The target is the bacterial Death on curing protein (Doc toxin): MKVIYTEQSLDSLEESLHFLIEEQELPLEKVLAIKTQLLDRADSLVTYSKTGQIEEYLEHLDKEHRRLIEGYFKIIYRIEGELIYITDFFDTRQNPEKMKG

The starting nanobody, numbered sequentially along its chain: ELQLVESGGGLVQAGGSLTVSCAASGFTFKYYILHWSRQAPGKERELVATIISEGNIEYADTVKGRFTISRDNAKNTLYLQMNSLKPEDTAMYYCARSTLLRLDEYYWGQGTQVTVSG

Modelled complex:
């Protein structure tokens, strides 16, 4: 199994981390810790790829998107053969319609 | 096309002041961490200043109190105001960008020469 970060997921994460700094005024050290926790959790899928539950909000895409919960974030992914695609890092405080698959 | 273009370098006397600028294009400027680095002849490149936002600025100890980094997101421009210049500040000055996800992966400009005499 190999984890692949989509450009979409990395863009989402970058924007969310900047929002934590700019709008929520979290200390930089805290934001970098959140980044590390999210990336470590996503990387763990190489061993435990089916640990995430089916993400009901993305069922309309019909690709069996799954999610992990880490803090206020959902890590959205799908499995395709030996590849695990991370499609979003979604801040659950946003409108669920912004979630990407 | 992604570009970082430095300008404003030149020759200045010790104790003087100089502002260098970096014009950015080809990316969404406000979403990037911006840096000034410098490289003196025969030395390794060193970070001089980093700006994430107005509340998140870092300086090298060698320039604290003399240099001020700022950014104008409306003009996609990064600035370095250098005061109380010393001969040791003589270097090629580079602007750079990175991201929170990849703090140590820099995209560099071409550089502008600052020479401090005296």
């Amino acid at each position: 199994m190999k984890v692949i970060y989509t450009e979409q997921s990395l863009d989402s994460l970058e924007e969310s981390l900047h929002f934590l700094i700019e709008e929520q005024e979290l200390p930089l050290e805290k934001v970098l810790a959140i980044k590390t926790q999210l990336l470590d959790r996503a990387d763990s899928l190489v061993t435990y790829s089916k640990t995430g539950q089916i993400e009901e909000y993305l069922e309309h895409l019909d690709k069996e998107h799954r999610r992990l919960i880490e803090g206020y974030f959902k890590i959205i992914y799908r499995i395709e053969g030996e590849l695990i695609y991370i499609t979003d890092f979604f801040d659950t405080r946003q409108n669920p319609e912004k979630m990407k698959g | 096309e992604l570009q970082l273009v430095e300008s404003g370098g030149g020759l200045v006397q010790a104790g003087g002041s100089l502002t260098v600028s970096c014009a950015a294009s080809g990316f969404t400027f406000k979403y990037y961490i911006l840096h000034w680095s410098r490289q003196a002849p025969g030395k390794e490149r060193e970070l001089v200043a980093t700006i994430i936002s107005e509340g998140n600025i870092e300086y090298a100890d060698t320039v604290k109190g003399r240099f001020t980094i700022s950014r104008d997101n409306a003009k996609n421009t990064l600035y370095l105001q250098m005061n109380s210049l010393k001969p040791e500040d003589t270097a090629m000055y580079y602007c750079a960008r990175s991201t929170l996800l990849r703090l140590d992966e820099y995209y560099w400009g071409q550089g502008t020469q600052v020479t401090v005499s005296g």

All structures and binding changes here are computed predictions, not experimental observations.

Which bin does I33Q/L101I fall into: stronger binder, weaker binder, or no change?

Result: Weaker binder, by prediction, so the starting design remains the parent. In the binder's CDR3, Leu101 rests against the target's Leu10, Leu13, Glu14 and Lys35 and makes a backbone hydrogen bond to Glu14. Isoleucine keeps everything but the Lys35 contact. In CDR1, Ile33 has no stable partner, while Gln33 grazes the target's His18. The decline cannot be assigned to either replacement alone.

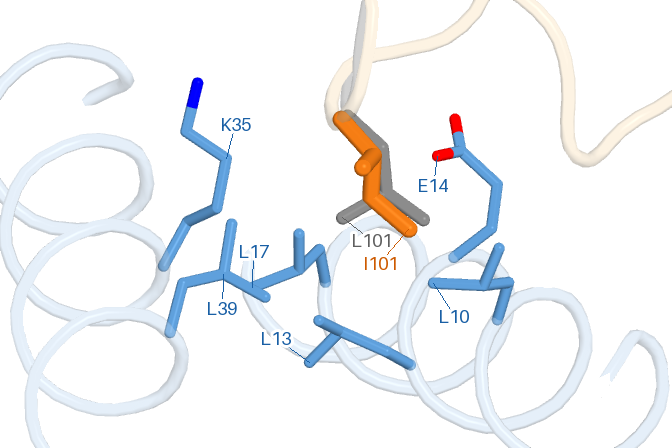
L101I is shown with the old side chain gray, the new one orange, and target residues including Leu10, Leu13, Glu14 and Lys35 blue. Only one of the repeated predictions is pictured each time, with dashes for its possible hydrogen bonds; a bond that most other predictions lack is treated as absent in the text.

Claim: the Y31N/L101Q variant is a better binder than the parent. Agree or disagree?

Result: Disagree; it is predicted to bind far worse and is dropped. The parent's Tyr31 makes a backbone hydrogen bond to the target's His18, but the variant cannot be placed reliably, so its contacts are unknown. Plausibly, a polar glutamine at 101 is ill suited to the greasy surface of the target's Leu10 and Leu13.

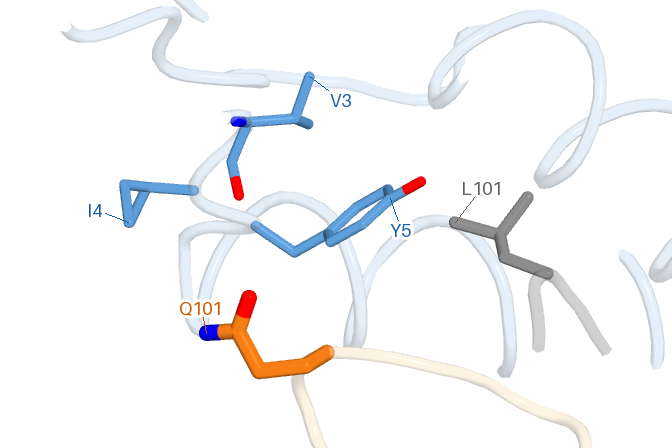
L101Q is shown with the old binder laid onto the new pose, near target residues Val3, Ile4 and Tyr5.

Is the effect of S53G/L100Y on interface affinity enhancing, neutral, or detrimental?

Result: Detrimental, with a large predicted loss, and the parent stays. Binder Leu100 nestles against the target's Leu17, His18 and Ile21, with backbone hydrogen bonds to Glu14 and Lys35, while Ser53 in CDR2 skims Ile21 and Glu22. No trustworthy arrangement emerges for the variant. Tyrosine may be too large and polar for this spot, and glycine may loosen CDR2.

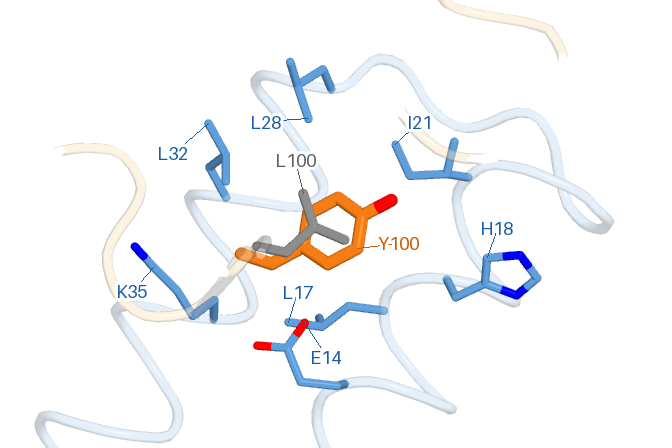
L100Y is shown among target residues including Leu17, His18, Ile21 and Lys35.

Can you tell whether Y31N/G55R damages the interface?

Result: No, it is predicted to benefit binding, and this variant becomes the parent. In CDR1, Asn31 keeps the backbone hydrogen bond to the target's His18 and adds contact with Glu15. In CDR2, where Gly55 has no lasting contact, Arg55 hydrogen-bonds to the backbone of the target's Ile21 and lies against Glu25. A long, positive side chain seems suited to that acidic loop residue, though either replacement could supply the gain.

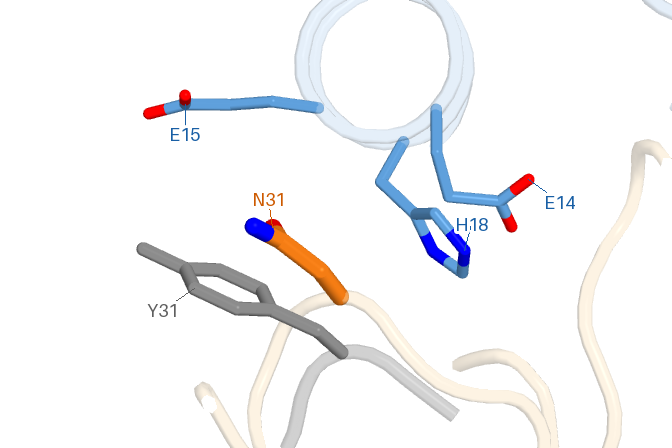
Y31N is shown beside target residues Glu14, Glu15 and His18.

Does Y32A/I52W leave binding unchanged?

Result: No, predicted binding drops sharply, and the parent is kept. Binder position 32 brushes the target's His18 as either tyrosine or alanine, and Trp52 leans on Leu28 as Ile52 does. The binder's Asn31 even gains packing with His18, and its Glu54 a backbone hydrogen bond to Glu22. These contacts do not explain the loss.

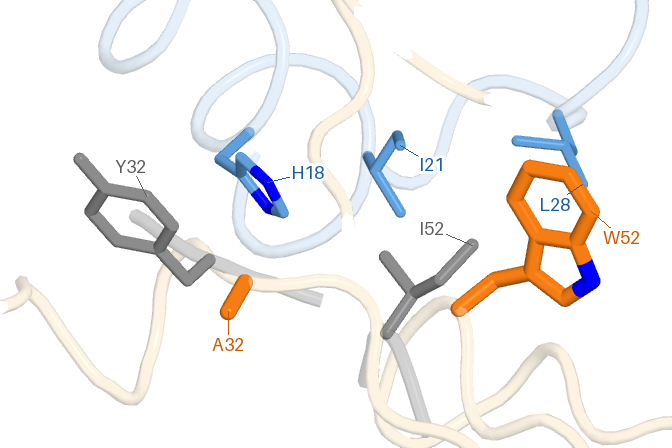
I52W and Y32A are shown with target residues His18, Ile21 and Leu28.

Where would you sort T99Y: stronger binder, weaker binder, or no change?

Result: Weaker binder, by a wide computed margin, so Thr99 stays. Both side chains at this CDR3 position sit against the target's Glu14. The variant adds contacts from binder Ser53 to target Glu22 and from binder Leu101 to target Leu17, so lost contacts are not the explanation. One inference is that a bulky ring fits poorly where the loop meets the helical surface.

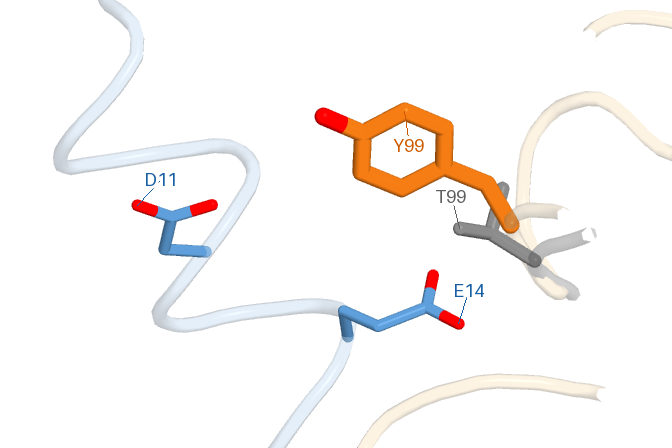
T99Y is shown next to target residues Asp11 and Glu14.

Claim: I33Q/R102M makes a better binder than the parent. Agree or disagree?

Result: Disagree; modelled binding is far worse, and neither replacement is kept. Binder position 33 trades a faint contact with the target's His18 for one with Glu14, and Met102 lacks arginine's light touch on Leu10. Elsewhere, binder Tyr32 gains a hydrogen bond to Asp11 and contact with Glu14, and binder Leu103 meets Leu32. However, the binder loses Asn31's backbone bond to His18, Ile52's packing with Leu28 and Thr99's with Glu14, which suggests a shift into a poorer fit.

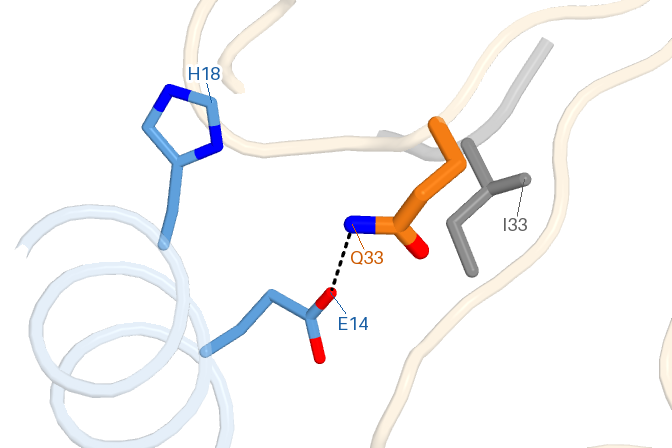
I33Q is shown with target residues Glu14 and His18.

How would you classify the effect of K30S/Y32K on affinity: enhancing, neutral, or detrimental?

Result: Detrimental in the prediction, so the parent stands. Binder Ser30 forms a backbone hydrogen bond to the target's His18, which Lys30 only grazes, while Lys32 gives up tyrosine's slight contact with that histidine. Binder Asn31 also settles against His18, and binder Leu103 against the target's Leu32. A decline despite these additions may mean that CDR1 benefits from a ring at 32, although that replacement is not isolated.

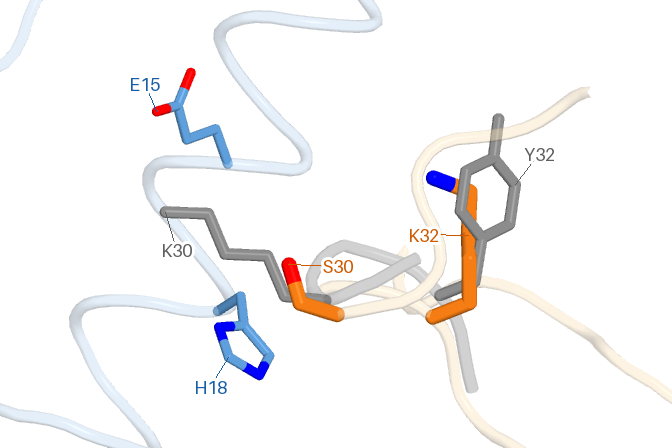
K30S and Y32K are shown near target residues Glu15 and His18.

Would you be able to say whether Y32H harms the interface?

Result: No, binding is expected to improve, and His32 joins the parent. As the only replacement, it earns the credit, yet the contacts do not show why: tyrosine and histidine both just brush the target's His18. Perhaps the smaller ring supports CDR1 while fitting more easily beside the target.

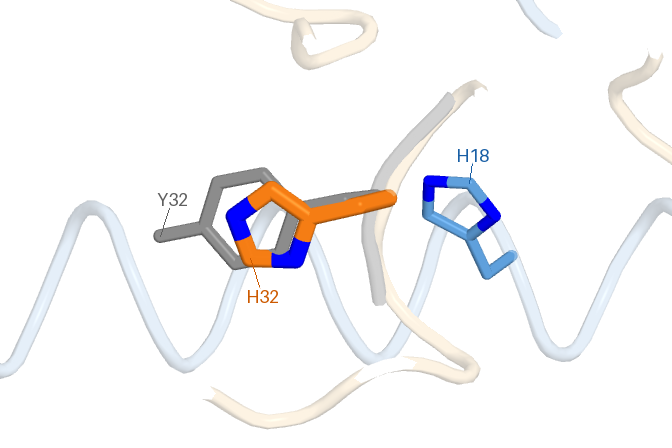
Y32H is shown beside the target's His18.

Is binding unchanged by K30Y/L100H?

Result: No, computed binding falls steeply, and the variant is discarded. It has no dependable placement to compare with the parent, whose Lys30 is marginal to the interface and whose Leu100 is central. Histidine at 100 probably matches the target's nonpolar Leu17 and Ile21 less well than leucine does, though Tyr30 may also contribute.

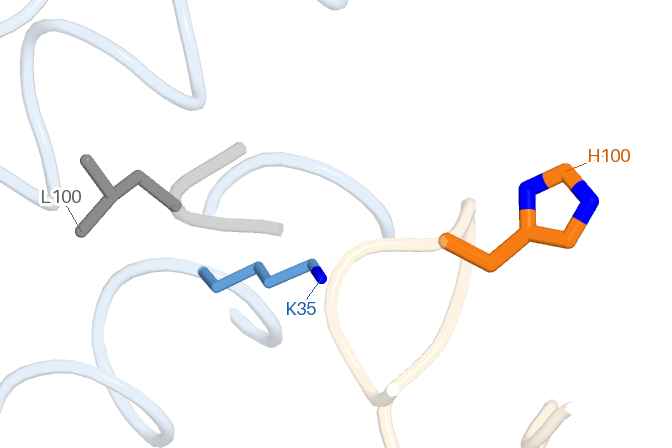
L100H is shown with the old binder laid onto the new pose, near the target's Lys35.

Which bin suits E54S: stronger binder, weaker binder, or no change?

Result: No change to speak of in predicted binding, so the parent keeps Glu54. This CDR2 glutamate has no persistent target contact, and serine only just reaches the target's Glu22. The negative charge at 54 appears to matter little.

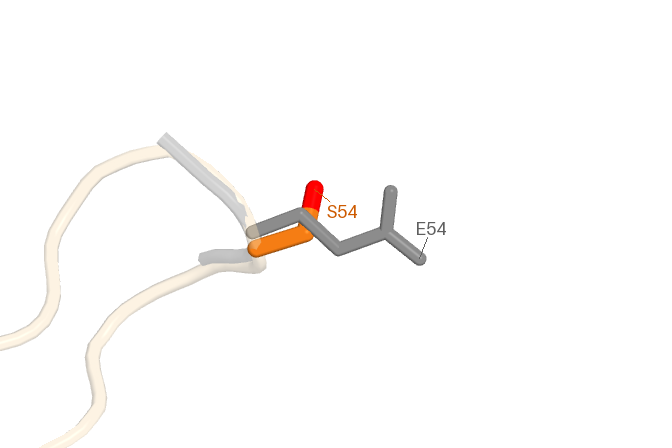
E54S is shown, with no target residue close enough to be drawn.

Claim: the Y106F variant binds better than the parent. Agree or disagree?

Result: Disagree; it is predicted to be about equal, and Tyr106 remains. Neither ring at this CDR3 position steadily engages the target, which is consistent with the hydroxyl group being dispensable at the interface.

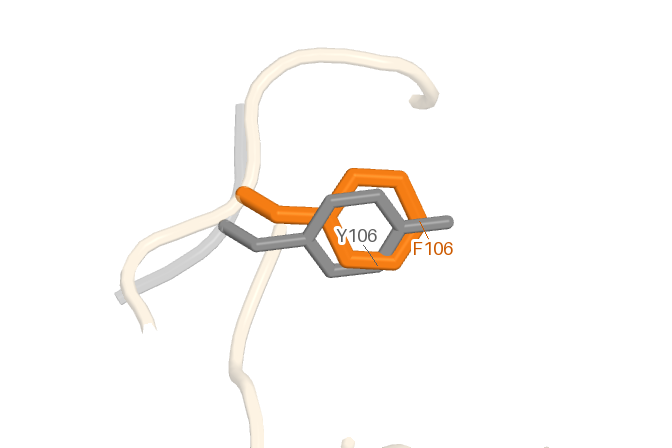
Y106F is shown, with no target residue near enough to appear.

Would you class the effect of L101F/R102V on affinity as enhancing, neutral, or detrimental?

Result: Detrimental, with a large modelled loss, and the parent carries on. Its Leu101 fits against the target's Leu10, Leu13, Glu14 and Lys35, and its Arg102 skims Leu10, but the variant's position is too uncertain to read. Phenylalanine is hydrophobic but may be too broad for this site. Alternatively, valine at 102 may disturb the loop.

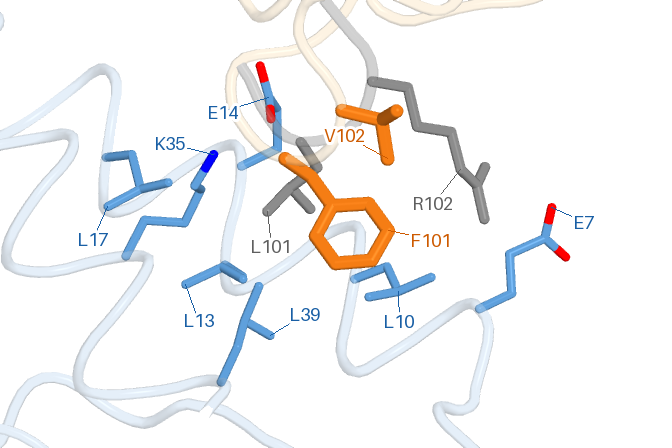
L101F and R102V are shown with target residues including Leu10, Leu13, Glu14 and Lys35.

Could you tell me whether N56I/L100N damages the interface?

Result: Yes, binding is predicted to suffer greatly, so both replacements are set aside. The parent's Asn56, in CDR2, lightly meets the target's Ile21 and Leu28, while its Leu100 is firmly engaged. The variant yields no credible binding geometry. A short, polar asparagine at 100 probably cannot cover the target's Leu17 and Ile21 as leucine does, although the effect of Ile56 is unresolved.

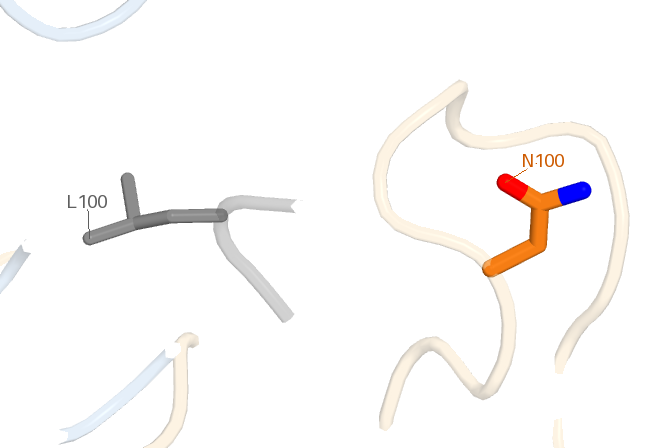
L100N is shown with the old binder laid onto the new pose and no target residue within drawing range.

Does S53H/L100F leave binding as it is?

Result: No, predicted binding goes down, and the parent is retained. Binder His53 presses on the target's Ile21 and Glu22, which serine only skims. Phe100 keeps leucine's packing partners, extends to the target's Glu14, Leu28 and Leu32, and holds the backbone hydrogen bond to Glu14. However, the bond to Lys35 disappears, as does the parent's contact between binder Ile52 and target Ile21. The larger side chains may gain coverage at the expense of fit.

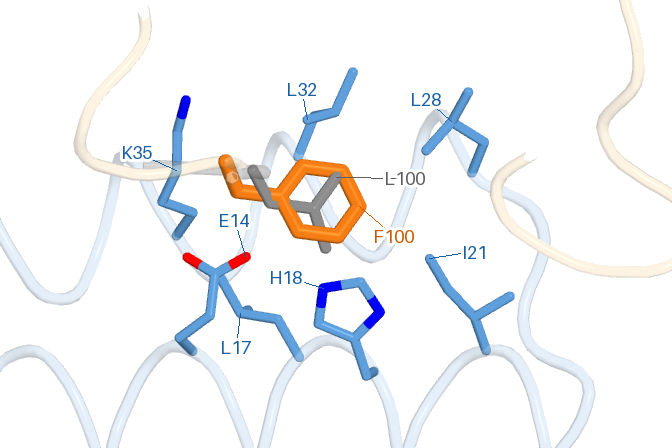
L100F is shown among target residues Glu14, Leu17, His18, Ile21, Leu28, Leu32 and Lys35.

Where does I33V/L101I belong: stronger binder, weaker binder, or no change?

Result: Stronger binder, by prediction, and it becomes the parent. Val33 grazes the target's His18 as Ile33 does. Ile101 gives up the target's Lys35 but keeps Leu10, Leu13 and Glu14, including the backbone hydrogen bond. In CDR2, Asn56 gains packing with the target's Leu28 while Ile52 loses it with Ile21. These exchanges do not clearly explain the gain. Since L101I fares worse alongside I33Q in the first step, a nonpolar residue at 33 may matter, though the parents also differ.

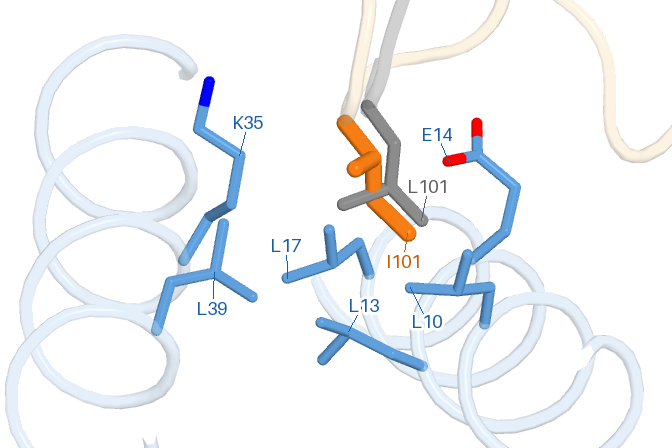
L101I is shown with target residues Leu10, Leu13, Glu14, Leu17, Lys35 and Leu39.

The best design overall carries Y31N/Y32H/I33V/G55R/L101I and is predicted to bind far better than the start: ELQLVESGGGLVQAGGSLTVSCAASGFTFKNHVLHWSRQAPGKERELVATIISERNIEYADTVKGRFTISRDNAKNTLYLQMNSLKPEDTAMYYCARSTLIRLDEYYWGQGTQVTVSG

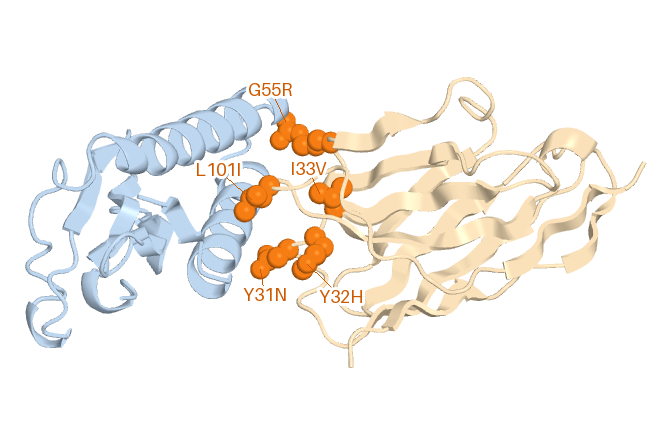
The whole final complex is shown with the target pale blue, the binder pale orange, and the side chains that differ from the start as orange spheres.

What does this target want from a binder?

In the confidently modelled final interface, CDR3 lies against the target's helical surface, and the predictions favor compact side chains there. Binder Thr99 meets Glu14, Leu100 covers Leu17, His18 and Ile21, and Ile101 covers Leu10, Leu13 and Glu14. Backbone hydrogen bonds tie positions 100 and 101 to the target's Glu14, and 100 to Lys35. Leucine at 100 and isoleucine or leucine at 101 appear to suit this largely hydrophobic patch.

Around that core, the predictions favor Asn31 against the target's Glu15 and His18, histidine at 32, and a small nonpolar residue at 33. In CDR2, Ile52 and Asn56 rest on the target's Leu28, and Arg55 forms a salt bridge with Glu25. Only His32 has its predicted benefit isolated, as the other retained replacements arrive in pairs. Binder positions 54 and 106 tolerate the replacements tried.

The predictions disfavor tyrosine at 99 and every variant with an aromatic or polar residue at 100 or 101. They also disfavor the pairs containing Gln33, Trp52, alanine or lysine at 32, or a replacement of Ser53 or Arg102, although the blame within each pair is uncertain. Added contacts alone are a poor guide, since several variants reach new parts of the target and still have weaker predicted binding.